Interviewer: The target is a YbgC/FadM family acyl-CoA thioesterase from Campylobacterota: MKIKIYYEDTDAGGVVYHTNYLKYCERARSELFFSRGLMPLGEDGSGFVVRSLKCDFLTPARLGDVLEVTTEISDTKRVSIRLKQSIYRCDIKIFEMDITLVFVKNSKPSKIPQKFLKIFDTL

The starting nanobody, numbered sequentially along its chain, is: QVQLQESGGGTVQPGGSLKLSCSAAPEPGFEIRFMGWFRQAPGQEREFVAGIVFWNGKTYYADSVKGRFTISRDNAMNAVYLQMNSVKAEDTAVYYCAAYALDLRDRLLQASTYWGQGTQVTVSS

Predicted structure:
């Protein structure tokens, strides 16, 4: 997934505000559903929640940069999935994150529906 | 939180047209990523109808409504519209607006889904 950096992505110093990298990673996750004509929402309005994340900000991005967001499966469990998401400028990694998602229904962990598991199988 | 208000439901003849509206009122710090329409007929599960992705404007449709329904967005008002053309008896349902939004103040950037109360569409001869 490619993202071009505009003025609105940067702080007053001209670098991308650090929380925006998490937003770019979220776009990459959501797009896995949308690009396949699916929604991240379950049949009853259930969906994924973030349980935890650990990230490293390696090098700042700036106005006009073109970033590449990559997503890999680290682990799949009955009610949770772990992803490794990385952001590159050209061939240089500028950000990386390990993230754990839990599928919830009525605010409780629930089995990930097969249609969502199939989306992650194509990573 | 995001508050959603649907309007525009009603009775329409087969082959007719109807336009649904949904306005969103996100609280400060909430960013809408996606809005869409779902529907539920009596004795059926709620099904996706159409949606629009906010960061790129891309639209998605269920196969059953492609070519007949159009979703659109008013950027200035946080509103989405569903233009329903060439309606069929099978389109009779309660139509729900949904919004998928991030809480930007949350340390994990949690997303949640918010639902409207629903608006009835009835296609009758």
């Amino acid at each position: 997934m490619k993202i071009k950096i505009y003025y609105e992505d940067t702080d007053a110093g001209g670098v991308v505000y650090h929380t925006n990298y998490l937003k770019y990673c979220e776009r990459a996750r959501s797009e896995l559903f949308f690009s396949r004509g699916l929604m991240p929402l379950g049949e009853d309005g259930s969906g994924f929640v973030v349980r935890s994340l650990k990230c490293d900000f390696l090098t700042p991005a700036r106005l006009g940069d073109v970033l590449e967001v990559t997503t890999e499966i680290s682990d799949t469990k009955r009610v949770s999935i772990r992803l490794k998401q990385s952001i590159y400028r050209c061939d240089i990694k500028i950000f990386e994150m390990d993230i754990t998602l839990v599928f919830v229904k009525n605010s409780k962990p629930s089995k990930i529906p097969q249609k969502f598991l199939k989306i992650f199988d194509t990573l | 939180q995001v508050q959603l208000q649907e309007s525009g439901g009603g009775t329409v003849q087969p082959g007719g047209s109807l336009k649904l509206s949904c306005s969103a009122a996100p609280e400060p710090g909430f960013e809408i990523r996606f809005m869409g329409w779902f529907r539920q007929a009596p004795g059926q599960e709620r099904e996706f109808v159409a949606g629009i992705v906010f960061w790129n404007g891309k639209t998605y449709y269920a196969d059953s409504v492609k070519g007949r329904f159009t979703i659109s967005r008013d950027n200035a008002m946080n509103a989405v519209y569903l233009q329903m053309n060439s309606v069929k008896a099978e389109d009779t349902a309660v139509y729900y607006c949904a919004a998928y939004a991030l809480d930007l103040r949350d340390r994990l950037l949690q997303a949640s889904t918010y639902w409207g109360q629903g608006t009835q569409v009835t296609v009758s001869s």

Designer: All structures and effects on binding here come from computed models of the complex, not from measurements.

Interviewer: Binder L109, in CDR3, rests against target L22 and K23. What does L109G do?

Designer: The modelled interaction gets much weaker, and the mutant has no reliable placement on the target. Glycine probably removes a hydrophobic anchor and loosens the loop.

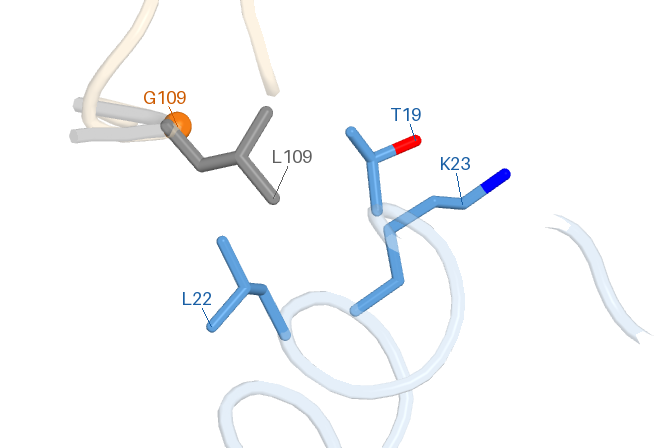
L109G near target T19, L22 and K23, with the old side chain gray, the new residue orange and the target blue. Each close-up shows one of several predicted models, with close polar atoms joined by dashes; the text follows the consensus of the predictions, so the two can differ.

Interviewer: And N56I, in CDR2, where the asparagine makes no consistent contact?

Designer: It is predicted to destabilize the complex. Isoleucine finds no partner either, and binder R33 loses its hydrogen bond to the backbone of target K23. The contacts at position 56 don't explain this result.

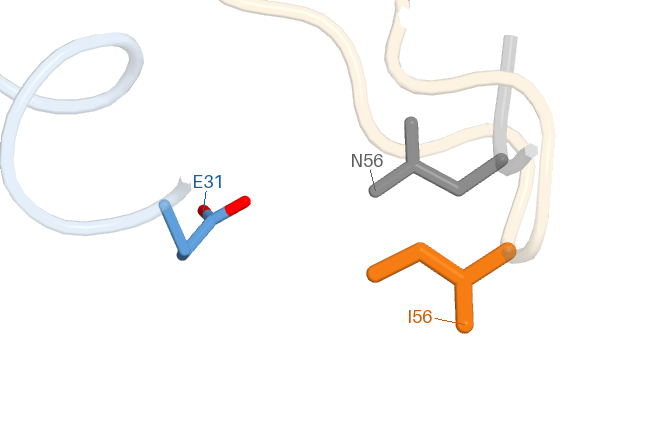
N56I beside target E31.

Interviewer: In CDR3, Y100 touches target P40, and T113 touches target L41. What about Y100N with T113S?

Designer: The modelled interaction weakens. Serine keeps the L41 contact, but asparagine only grazes that residue and misses P40. Losing the aromatic ring is a plausible cause, though the two mutations aren't separated.

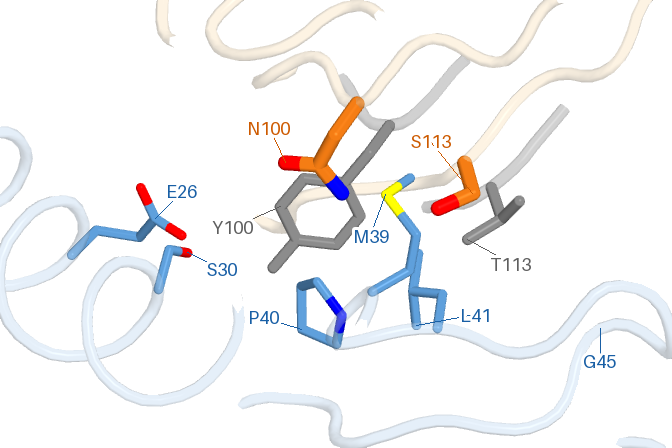
Y100N and T113S among target E26, S30, M39, P40 and L41.

Interviewer: Binder F34, in CDR1, meets target F34 and M39, while W55, in CDR2, lies against target R27. How do F34L and W55Y fare together?

Designer: Predicted stability is about unchanged, so the starting design remains the parent. Tyrosine still covers R27, and leucine keeps target F34 but drops M39. Binder framework residues F48 and W115 pick up target F34 and M39 respectively, which may compensate.

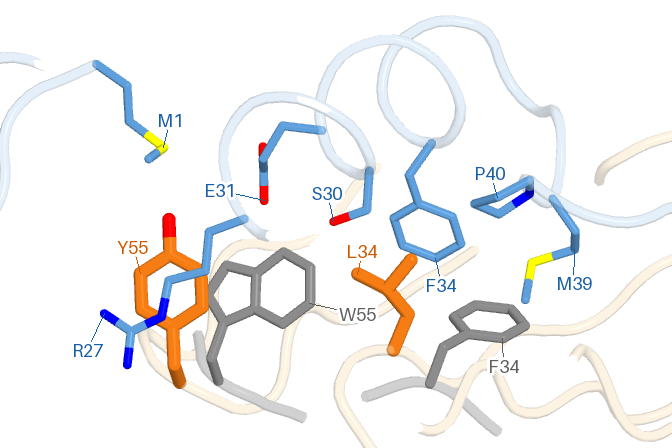
W55Y and F34L with target R27, F34, M39 and their neighbours.

Interviewer: Suppose that same binder phenylalanine takes F34Y, along with R107I at a CDR3 position with no regular contact?

Designer: The modelled interaction gets stronger, and this mutant becomes the parent. Y34 retains target F34 and M39, I107 brushes target L22, and binder Y60 adds packing against target E31. Keeping a ring while replacing a charge near the hydrophobic target L22 may help, but neither mutation can take sole credit.

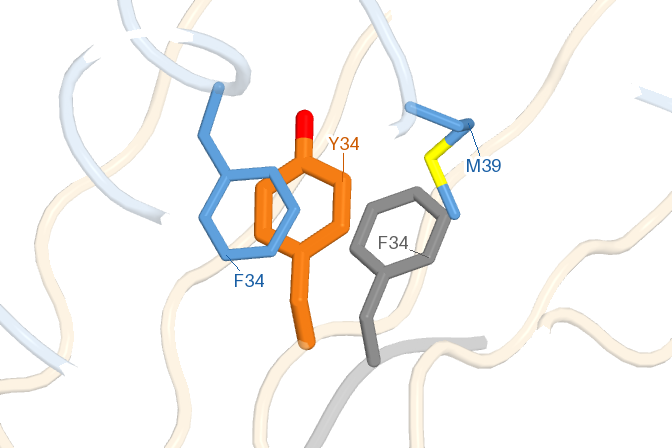
F34Y against target F34 and M39.

Interviewer: Now V53, in CDR2, only skims target E31 and F34, and A111, in CDR3, hardly reaches target L41. What happens with V53I and A111P?

Designer: Together they are predicted to stabilize the complex, and both carry forward. Isoleucine settles against those same two residues, and proline fits against target P40, L41 and V49. Binder K58 gains a salt bridge to target E31, while binder E31 loses one to target K23. Both mutations seem to fill gaps, and proline may also stiffen the loop.

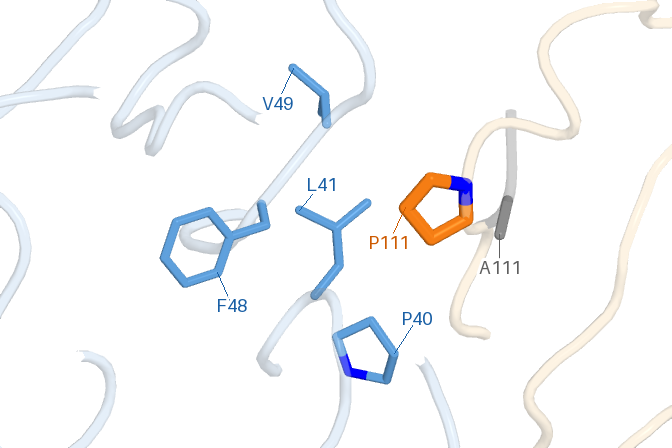
A111P beside target P40, L41, F48 and V49.

Interviewer: Near that proline, binder T113 now contacts target M39 and L41 and hydrogen-bonds to the L41 backbone. What about P111S with T113L?

Designer: That mutant has a far weaker modelled interaction. Serine keeps none of the proline's contacts, and leucine retains the packing but loses the hydrogen bond. I suspect the uncovered hydrophobic patch, although leucine's bulk could contribute.

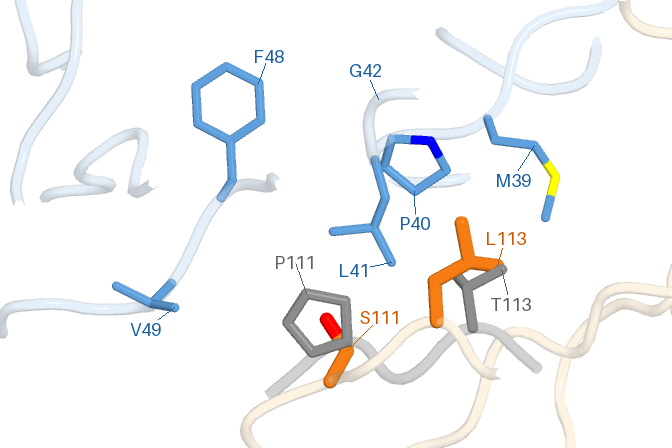
T113L and P111S near target M39, P40, L41 and V49.

Interviewer: What if Y34F and P111A restore the original binder residues, one facing target F34 and M39, the other where proline meets target P40, L41 and V49?

Designer: The pair is predicted to destabilize the complex greatly. Phenylalanine keeps the tyrosine's partners, whereas alanine loses the patch, and binder Y100 stops packing against target E26. This again points toward the proline, without excluding a role for the tyrosine hydroxyl.

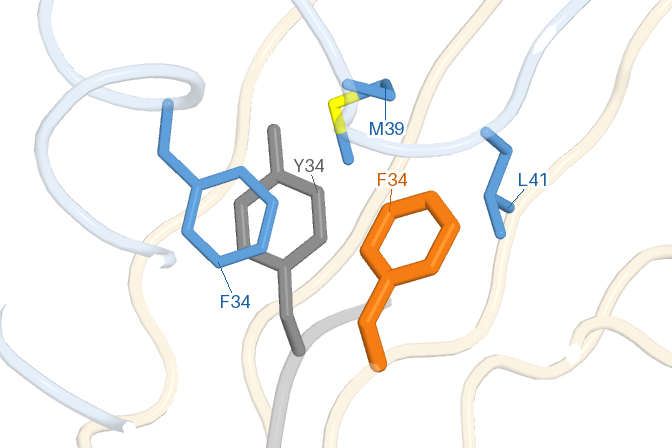
Y34F with target F34, M39 and L41.

Interviewer: Y60, in CDR2, hydrogen-bonds to target E31 and lies on target F34 and S35. L102, in CDR3, touches target E26. What do Y60W and L102S do?

Designer: They weaken the modelled interaction sharply, leaving no trustworthy pose from which to read contacts. Tryptophan lacks the hydroxyl and may be too large, while serine gives up most of leucine's packing surface. Either could be responsible.

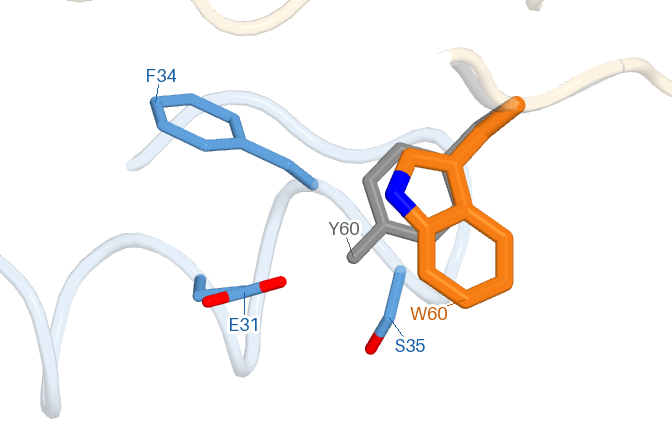
Y60W laid onto the parent's pose, beside target E31, F34 and S35.

Interviewer: Back at binder T113, with its packing and its hydrogen bond to target L41, what does T113V do alone?

Designer: The modelled interaction holds about level, and the parent keeps threonine. Valine has nearly the same shape and still contacts target M39 and L41, so the hydrogen bond appears dispensable.

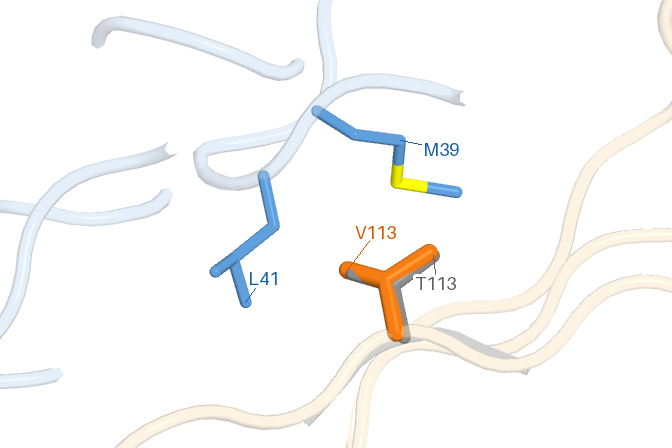
T113V against target M39 and L41.

Interviewer: And L102A alone, shortening the binder leucine that touches target E26?

Designer: A large destabilization is predicted. Alanine no longer reaches the target, and although some contacts form elsewhere, binder L108 leaves target V50 and L53, and binder L109 leaves target L22. L102 probably helps position CDR3, which would make it more important than its own contact suggests.

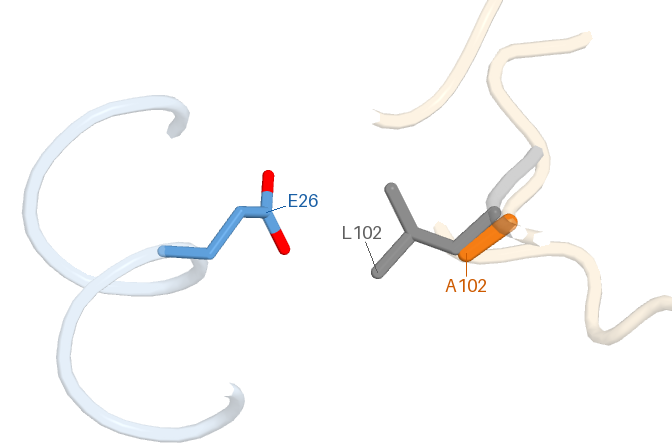
L102A next to target E26.

Interviewer: Q110, also in CDR3, sits against target V50 and hydrogen-bonds to its backbone. How does Q110K fare?

Designer: The modelled interaction becomes much weaker. Lysine makes no lasting contact. Glutamine's neutral amide can both donate and accept hydrogen bonds, which likely suits this strand's backbone better than a charged group that only donates.

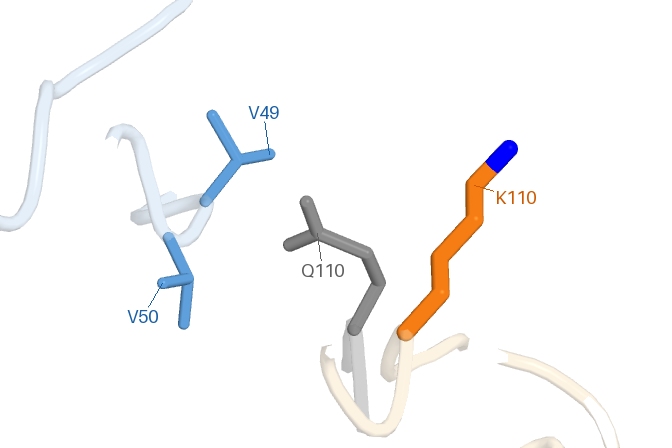
Q110K beside target V49 and V50.

Interviewer: In the parent, R33 of CDR1 sits near target R27, another positive charge, and binder I53 contacts target E31 and F34. What about R33Q with I53A?

Designer: There is little predicted change, and neither is kept. Glutamine lightly touches target E26 and R27, while alanine loses both of isoleucine's contacts. Relief of repulsion may offset the lost packing.

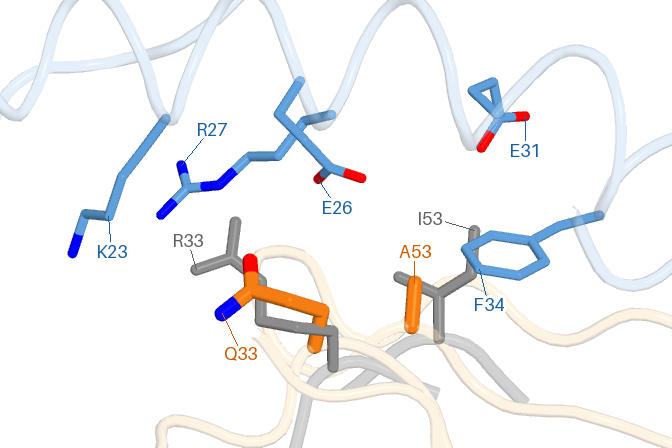
R33Q and I53A among target K23, E26, R27, E31 and F34.

Interviewer: Binder Y60 still meets target E31, F34 and S35, and binder L109 meets target L22 and K23. What comes of Y60E with L109I?

Designer: The complex is predicted to be far less stable. Glutamate trades all of tyrosine's partners for target G37, and isoleucine keeps only target L22. A negative charge is probably unwelcome beside target E31, but the altered branching at position 109 may share the blame.

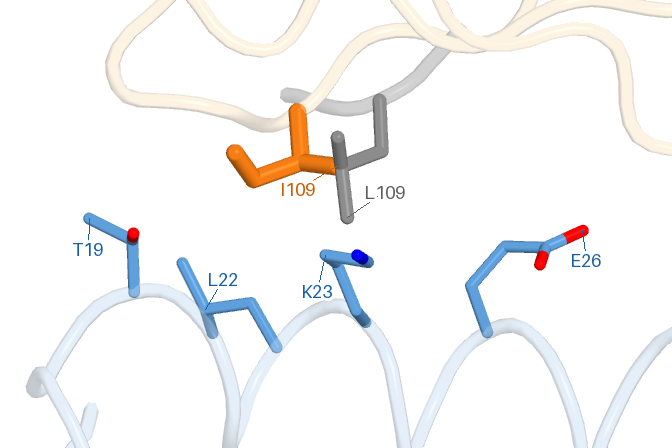
L109I near target T19, L22, K23 and E26.

Interviewer: What if the binder arginine near target R27 is replaced on its own, with R33T?

Designer: This strengthens the modelled interaction and gives a new parent. Threonine has no consistent contact itself, but binder W55 reaches target I3, and binder E31 regains its salt bridge to target K23. That bridge also returns in several mutants predicted to be weaker, so removing the repulsion while keeping the surrounding packing seems the better explanation.

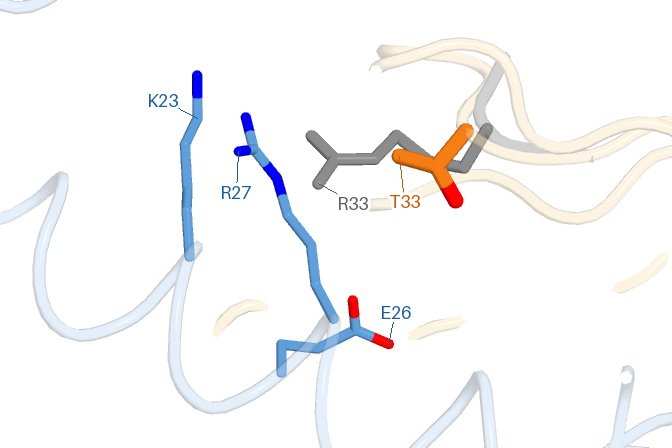
R33T beside target K23, E26 and R27.

Interviewer: Binder Y34 lies against target F34 and M39, while binder Y60 hydrogen-bonds to target E31 and covers target F34 and S35. What do Y34L and Y60R do?

Designer: The modelled interaction gets far weaker, so both tyrosines stay. Leucine keeps its predecessor's contacts and adds target P40 and L41. Arginine touches target F34 and G37, but loses the hydrogen bond and forms no salt bridge with target E31 despite its opposite charge. Position 60 looks the likelier cause, though it is never changed alone.

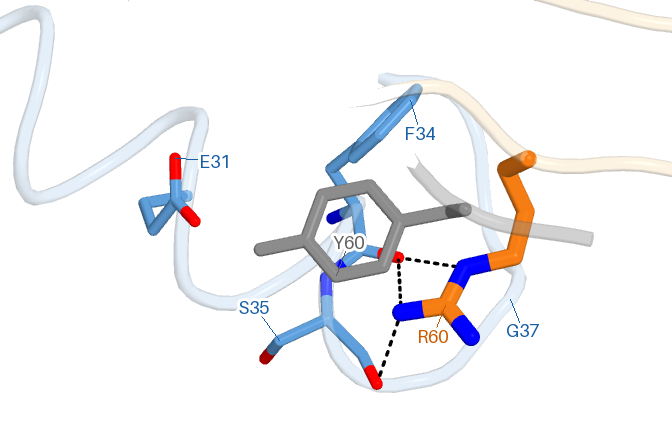
Y60R with target E31, F34, S35 and G37.

Interviewer: Which design comes out best overall?

Designer: The one carrying R33T, F34Y, V53I, R107I and A111P. Its interface is confidently predicted, and its modelled interaction is far stronger than the starting nanobody's. Its sequence is: QVQLQESGGGTVQPGGSLKLSCSAAPEPGFEITYMGWFRQAPGQEREFVAGIIFWNGKTYYADSVKGRFTISRDNAMNAVYLQMNSVKAEDTAVYYCAAYALDLRDILLQPSTYWGQGTQVTVSS

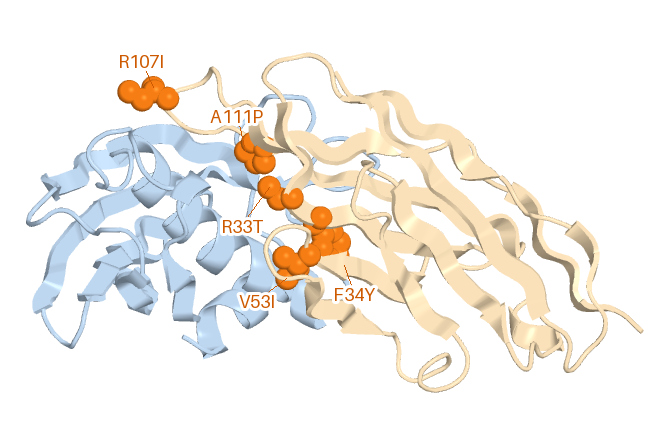
The whole final complex, with the target pale blue, the binder pale orange and the side chains that differ from the start as orange spheres.

Interviewer: So what does this target want from a binder?

Designer: The predictions favor a largely hydrophobic CDR3. That means leucines at binder positions 102 and 109 against the helix bearing target L22, K23 and E26, proline at 111 by target L41, and glutamine at 110 for the backbone of target V50. Position 113 accepts threonine or valine. Around target F34, they favor binder tyrosines at 34, 60 and 100 and isoleucine at 53, with Y60 hydrogen-bonding to target E31, although that evidence comes from paired mutations. At 33, a small neutral residue is preferred to a positive charge facing target R27. The models argue against shrinking the leucines at 102 and 109, giving up the proline, putting lysine at 110, or replacing Y60 with a charged side chain.